A nanobody against a DUF1491 family protein

The starting design is a nanobody that sits against a DUF1491 family protein from Alphaproteobacteria, using its framework and its CDR2 and CDR3 loops. All structures here are computed, and so is every judgement of whether binding rises, falls or holds.

Target sequence: MVGRKDLSQRGSVTGKKTVGVPIFNLMSRLTTTMLVAGVMAEANQERVTMVLEHRGDNDRGAILVKLENSDGMMRVEARHHDPDKGAVWAAIHQDDWIESHVATGLVEKQMRYDADCWVVAIETSRGTNPFAQYDRDHI

Starting binder, numbered sequentially along the chain: EVQLVESGGGLVQAGGSLRLSCVASGIIISNHTMAWYRQPPGNERDWVATILGRITLYADSVKGRFTVSRDNAKNTLYLQMNSLEPEDTATYYCWDDNNRIWGQGTLVTVSS

In silico complex, binder last:
């Protein structure tokens, strides 16, 4: 049986996380372009239909995701930061699933106020948001 | 020094309304991502609402009842709370995500 090696603590940082100081804030934040590109690359590998409908500000653009389920109903979600949980996603409307024309109207209204926002359309059979999965796995 | 100061909390009966204010000093919040959080007695702090540019986001539990807004001329973030329920009883905190600072909190008590 191989005995335990005595590894010096001087060369190892075990268990230390960047808790209490968000890496996102310290690293000058990932650009929105890099995030969207990463999610789209993963979606392509998983055969998830995803279309970039509007390109926003490269660095700090807000991201709107239009989720369409198999019934043709829509959910529009936006990304925001939580100091305890990191990146989180929430719908910009009250009802859970809304008609396509309502979702289109909401997105167009938001784009008139903030032309720098990104809009990504996603077909999802289970109502899952690939951006939320990506945030859990990578950020 | 940079500060966020909440006000407008108090005792209100169920079904009532309150408007909370968060006045920023030492910073300009007009382009900041700002949020409201709440901590019910003896529980963890929960997200309530966020304003991100012109997008407003709400926790499911407050959608349709609460409205977050900002008055740039007054450098103030608001939370309009309608149709209050006893479960809304909490200390409400303002959060500036750009500067990573909290306000001191304002207590809202909703009686049945």
């Amino acid at each position: 049986m191989v005995g335990r090696k005595d590894l010096s603590q001087r060369g190892s940082v075990t268990g230390k996380k960047t808790v209490g100081v968000p890496i996102f804030n310290l690293m000058s934040r990932l650009t929105t372009t890099m995030l969207v590109a990463g999610v789209m690359a993963e979606a392509n590998q998983e055969r998830v239909t995803m279309v970039l409908e509007h390109r926003g500000d490269n660095d700090r653009g807000a991201i709107l995701v239009k989720l369409e389920n198999s019934d043709g109903m829509m959910r529009v979600e936006a990304r925001h930061h939580d100091p305890d949980k990191g990146a989180v996603w929430a719908a910009i409307h009250q009802d859970d699933w809304i008609e396509s024309h309502v979702a289109t109207g909401l997105v167009e209204k938001q784009m008139r106020y903030d032309a720098d926002c990104w809009v990504v359309a996603i077909e999802t059979s289970r109502g899952t948001n690939p951006f939320a999965q990506y945030d859990r796995d990578h950020i | 020094e940079v500060q966020l100061v909440e006000s407008g909390g108090g005792l209100v009966q169920a079904g009532g309304s309150l408007r909370l204010s968060c006045v920023a000093s030492g910073i300009i919040i007009s382009n900041h991502t700002m949020a409201w959080y709440r901590q019910p007695p003896g529980n963890e702090r929960d997200w309530v609402a966020t304003i991100l540019g012109r997008i407003t986001l709400y926790a499911d539990s407050v959608k349709g009842r609460f409205t977050v807004s900002r008055d740039n001329a007054k450098n103030t973030l608001y939370l309009q709370m309608n149709s209050l329920e006893p479960e809304d009883t909490a200390t409400y905190y303002c959060w500036d995500d750009n500067n990573r600072i909290w306000g001191q909190g304002t207590l809202v008590t909703v009686s049945s």

The binder's Trp47, Thr50 and Leu57 gather around His80, on a target strand. Ile55 and Leu57 cover a greasy patch formed by the target's Leu64, Ala78, Ala90 and Ile92, while Arg54 rests on Tyr113 in a helix. The binder's Tyr37, Trp95 and Trp102 surround the target's Pro83, and Arg45 forms a salt bridge with Asp84. Each variant is compared with the reference, the best design so far.

1. What is the verdict on L52M+R100E: tighter, looser or the same? Prediction: tighter, and this becomes the reference. In CDR3, Arg100 sat near the target's Arg29, positive against positive, whereas Glu100 has no steady partner. In CDR2, Leu52 grazed the target's Ala62 and Arg79, and Met52 lies against His80 in a shifted pose. Relief of repulsion is a plausible cause, though either swap could contribute.

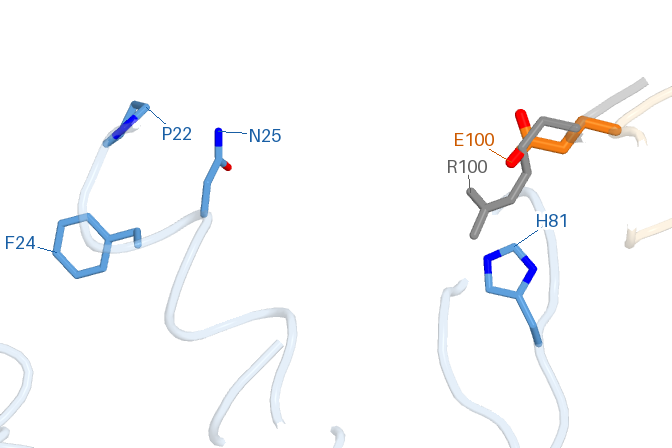
R100E, with the old side chain gray, the new one orange, and target Pro22, Phe24, Asn25 and His81 blue. Only one of the repeated predictions is pictured each time, with dashes for its possible hydrogen bonds; the text goes by what most predictions agree on, which may be fewer bonds.

2. Can you tell me whether T50Q+R54D improves affinity? Prediction: no, affinity drops, so the reference stays. Gln50 trades threonine's hydrogen bond to the target's His80 for one to the Arg79 backbone. At binder position 54, contact with Tyr113 gives way to a salt bridge with Lys109. The binder adopts a different pose, and its new bonds apparently do not repay what it gives up.

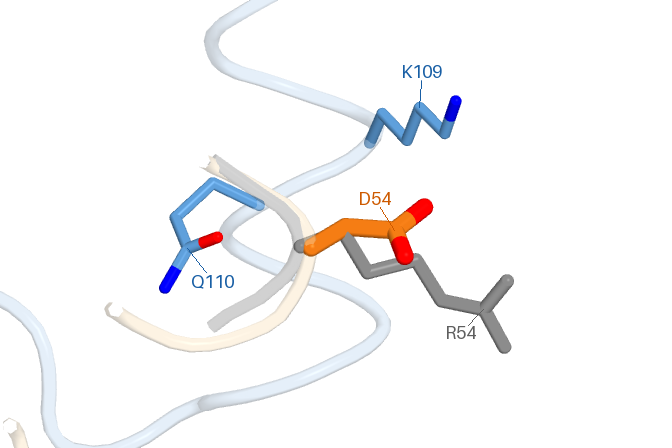
R54D beside target Lys109 and Gln110, with the old binder laid onto the new pose.

3. Is I55T+T56S+Y58V neutral for binding? Prediction: no, it is highly detrimental, and it is dropped. In the reference, Ile55 lies against the target's Ala78, Ile92 and Gln110, Thr56 skims Ala91 and Ile92, and Tyr58 meets Gln94. The variant cannot be placed reliably. Putting a smaller, polar threonine on a greasy patch is a reasonable suspect, but all three side chains shrink together.

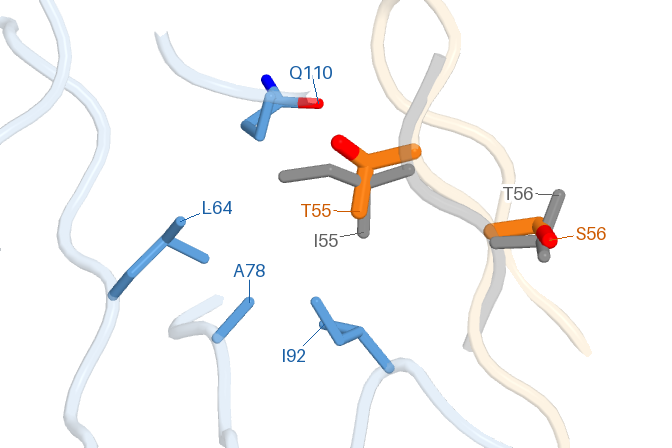
I55T and T56S near target Leu64, Ala78, Ile92 and Gln110, with the variant laid onto the earlier pose.

4. Does D97S do anything to binding? Prediction: yes, it strengthens it, giving a new reference. Asp97 in CDR3 touched and hydrogen-bonded to the target's His81, which Ser97 only brushes. Yet the pose adjusts so that the binder's Trp95 meets His81 and Thr50 settles against His80. A small, uncharged side chain may let its neighbours fit better, which could be worth more than its own bond.

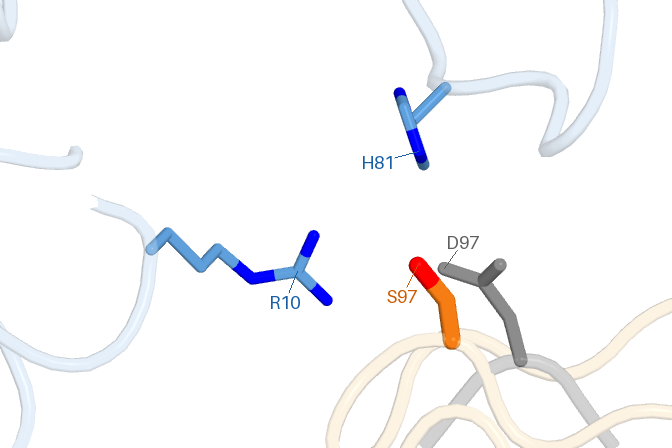
D97S with target Arg10 and His81.

5. Is the R54W+Y58T+W95Y version a better binder than the reference? Prediction: no, it is a much poorer one, and it is set aside. Where Arg54 rested on the target's Tyr113, Trp54 also reaches Leu106, Lys109 and Gln110. However, the binder's Ile55 and Leu57 both leave Ala78, and Tyr95 keeps Pro83 but misses His81. Position 58 has no lasting contact either way. The gains along the helix may come at the expense of the strands.

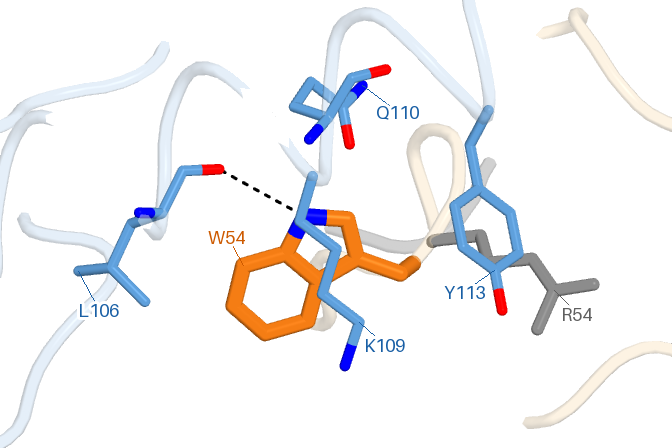
R54W with target Leu106, Lys109, Gln110 and Tyr113.

6. Is L57I+E100G bad news for binding? Prediction: yes, binding suffers badly, and the reference stands. Leu57 covered the target's Ala78, His80, Ala90 and Ile92, while Ile57 here holds only His80 and Ile92. Neither Glu100 nor Gly100 has a steady partner, although glycine removes a charge and could make CDR3 floppier. This variant alone cannot tell us which swap is responsible.

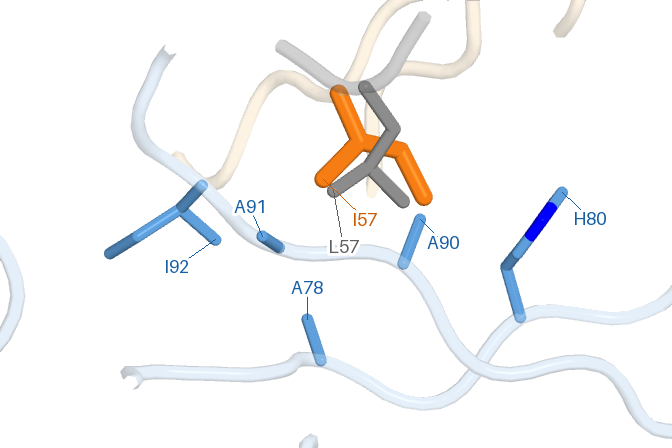
L57I with target Ala78, His80, Ala90, Ala91 and Ile92.

7. Tighter, looser or the same with T50N+I55V+L57I? Prediction: far looser, so none is kept. The swaps alter Thr50, which bonds to the target's His80, along with Ile55 and Leu57, which share Ala78 and Ile92. No trustworthy pose emerges. Reshaping three central side chains at once may spoil the fit, but there are no new contacts to inspect.

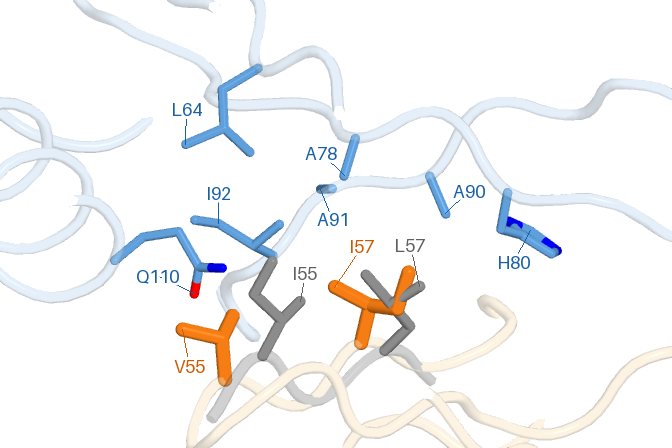
L57I and I55V with target Leu64, Ala78, His80, Ala90, Ile92 and Gln110.

8. Would you say M52L+R54Y+Y58N improves affinity? Prediction: no, affinity falls, and the reference is unchanged. Leu52 presses on the target's Ala78, which methionine only skimmed, and Tyr54 extends from Tyr113 to Leu106, Lys109 and Gln110. Position 58 stays out of contact. As the pose shifts, His80 loses both the binder's Trp47 and its hydrogen bond with Thr50, a likely source of the cost.

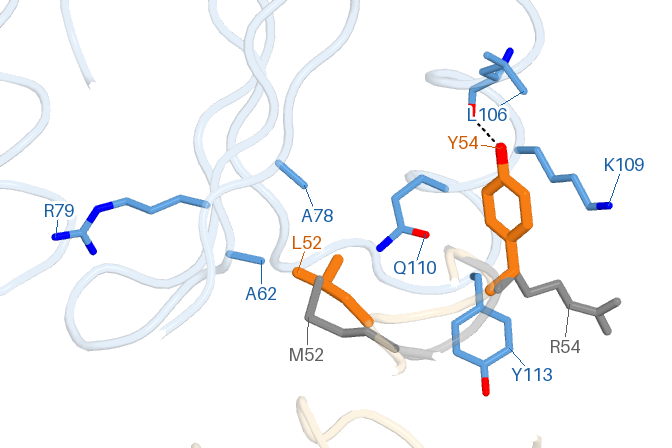
R54Y and M52L with target Ala78, Arg79, Leu106, Lys109, Gln110 and Tyr113.

9. As far as binding goes, is I55P+Y58W+S97G a neutral change? Prediction: no, it is very harmful, and it is discarded. Of the three original side chains, only Ile55 sat firmly on the target, at Ala78, Ile92 and Gln110. Proline shortens that reach and constrains the CDR2 backbone, which might explain why the variant finds no dependable position. The other swaps cannot be cleared, though.

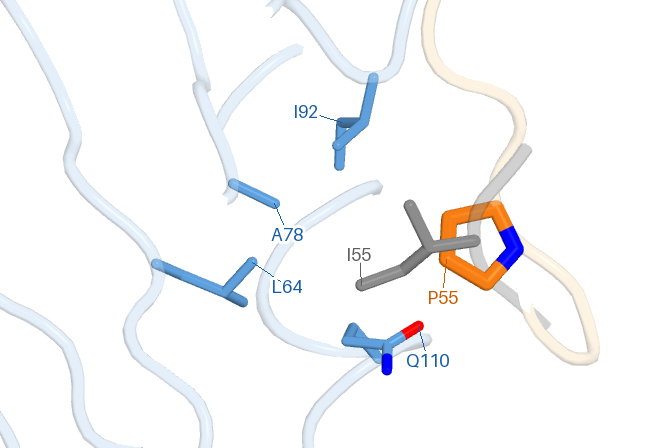
I55P with target Leu64, Ala78, Ile92 and Gln110.

10. Does R54Y alone affect binding at all? Prediction: yes, it weakens it greatly, so Arg54 stays. Tyr54 keeps the target's Tyr113 and adds hydrogen bonds to Lys109 and, through its backbone, Gln110. But the binder's Ile55 and Leu57 come off Ala78, just as in the Trp54 variant. With the swap isolated, we can infer that a bulky ring here may draw CDR2 toward the helix and off the strands.

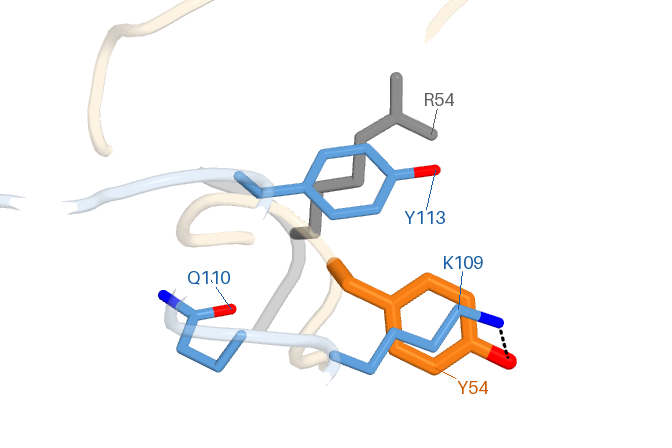
R54Y with target Lys109, Gln110 and Tyr113.

11. Does G53K+R54T+T56K make a better binder than the reference? Prediction: yes, and it takes over as the reference. Gly53 had no steady contact, whereas Lys53 forms salt bridges with Asp114 and Asp116 in a target loop. The compact Thr54 keeps Tyr113, touches Asp114 and hydrogen-bonds to Gln110. Lys56 gives up a faint contact with Ile92. Matching the acidic loop is an attractive explanation, though the pose shifts and no swap is isolated.

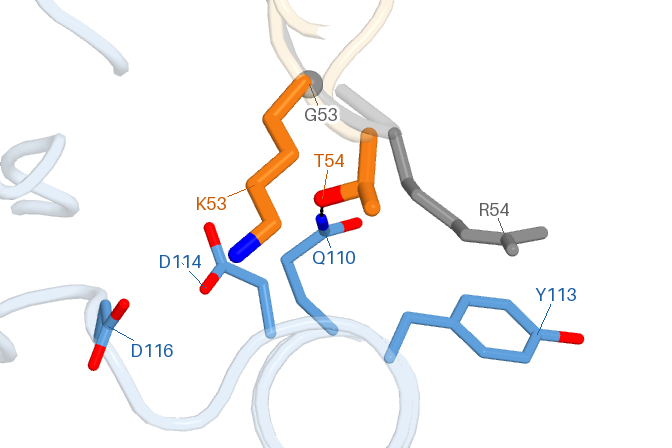
R54T and G53K with target Gln110, Tyr113, Asp114 and Asp116, with the old binder laid onto the new pose.

12. Should we expect bad news from K53R+K56T+S97L? Prediction: yes, binding falls sharply, and we keep the reference. Arg53 preserves both salt bridges to the target's aspartates, Thr56 brushes Ile92 again, and Leu97 leans on His81 more than serine did. The contacts do not explain so large a loss.

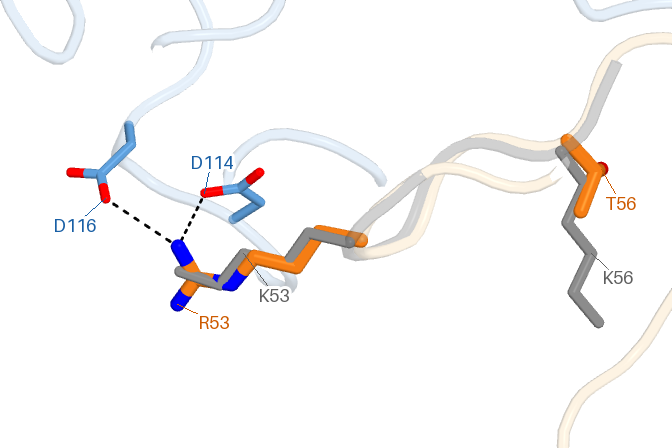
K53R and K56T with target Asp114 and Asp116.

13. What is the verdict on L57I by itself: tighter, looser or the same? Prediction: about the same, so the reference holds. Like leucine, Ile57 covers the target's Ala78, His80, Ala90 and Ile92. A shift in pose brings the binder's Tyr37 to His80 and Trp47 to Val88, while Ile55 leaves Ala78 and Trp95 leaves His81. Isoleucine is tolerated here, so the loss in variant 6 may reflect Gly100 or the different surrounding sequence.

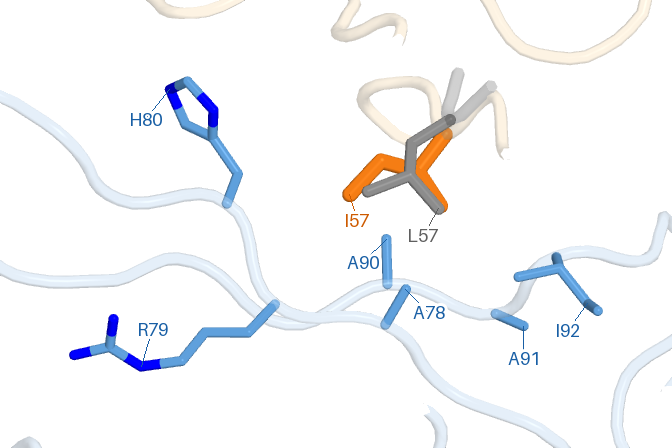
L57I with target Ala78, Arg79, His80, Ala90, Ala91 and Ile92.

14. Can you say whether I29V+L57I+N98D improves affinity? Prediction: yes, affinity improves, and all three swaps join the reference. Binder position 29, in CDR1, has no steady contact before or after, and Ile57 keeps leucine's partners. Asp98 edges up to the target's Arg29, where asparagine made no lasting contact. Since L57I alone is neutral, the gain presumably needs one or both of the others, perhaps through added negative charge near that arginine.

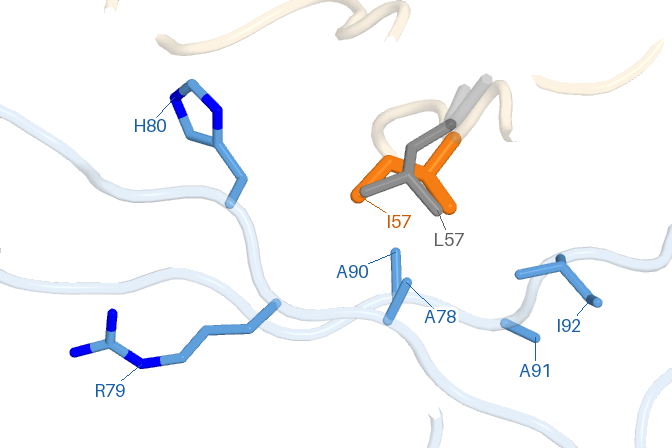
L57I with target Ala78, Arg79, His80, Ala90, Ala91 and Ile92.

15. Is S97D neutral for binding? Prediction: no, it is detrimental, so serine remains. Ser97 bonded through its backbone to the target's Arg29. Asp97 forms a salt bridge there and a hydrogen bond to His81, but the binder's Trp95 and Glu100 both lose His81. Together with variant 4, this suggests that aspartate here displaces more useful contacts.

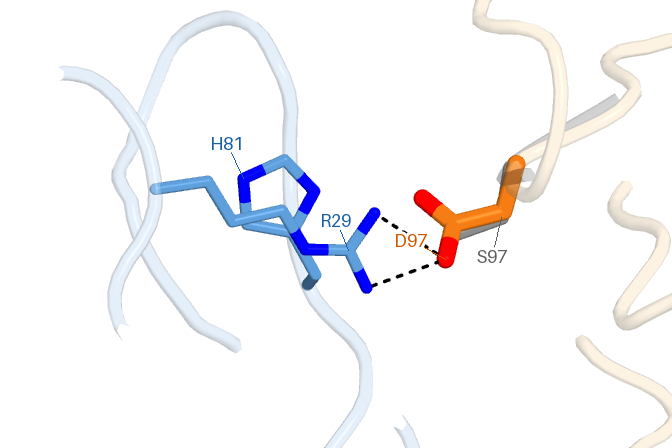
S97D with target Arg29 and His81.

16. Does T50S+I55V+I57R do anything to binding? Prediction: yes, it weakens it severely, and the reference stays. Thr50 held the target's His80, Ile55 met Leu64 and Gln110, and Ile57 spanned Ala78, His80, Ala90 and Ile92. The variant has no convincing pose. Trimming two side chains and placing a charge on the greasy patch could each do harm.

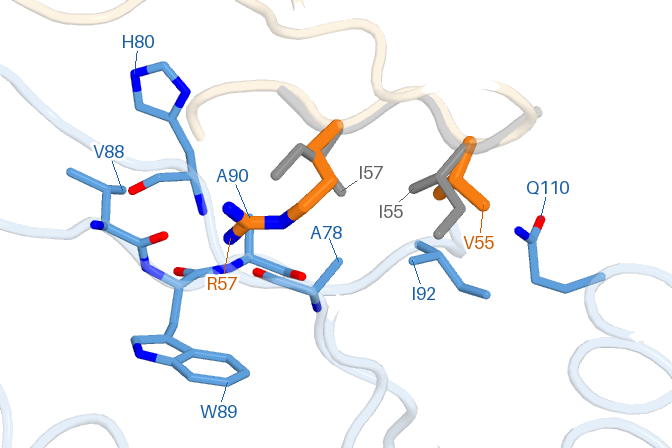
I57R and I55V near target Ala78, His80, Ala90, Ile92 and Gln110, with the variant laid onto the earlier pose.

The best design overall is variant 14, carrying I29V+L52M+G53K+R54T+T56K+L57I+D97S+N98D+R100E. It is predicted to bind far better than the start, with a confidently modelled interface.

Final binder: EVQLVESGGGLVQAGGSLRLSCVASGIIVSNHTMAWYRQPPGNERDWVATIMKTIKIYADSVKGRFTVSRDNAKNTLYLQMNSLEPEDTATYYCWDSDNEIWGQGTLVTVSS

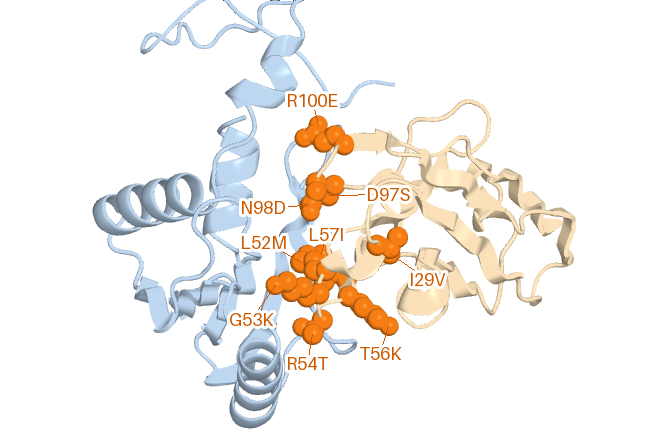
The final complex, with the target pale blue, the binder pale orange and side chains that differ from the start as orange spheres.

So what does this target want? The predictions favor surrounding its His80, His81 and Pro83 with the binder's aromatic Tyr37, Trp47, Trp95 and Trp102, while Thr50 hydrogen-bonds to His80 and Arg45 pairs with Asp84. For the greasy patch, they favor isoleucine at binder position 55 and leucine or isoleucine at 57.

At the edges, they favor complementary charge: Lys53 facing the target's Asp114 and Asp116, with a compact, polar Thr54 beside it, and acidic residues at 98 and 100 near the target's Arg29. These arrived in groups, so their individual worth is uncertain. Position 97 does best as a small, uncharged serine.

The predictions argue against aspartate at 97 and large rings at 54, which add contacts of their own while disturbing their neighbours. They also counsel caution with Thr50 and Ile55: every variant altering either fares worse, although always in company with other swaps.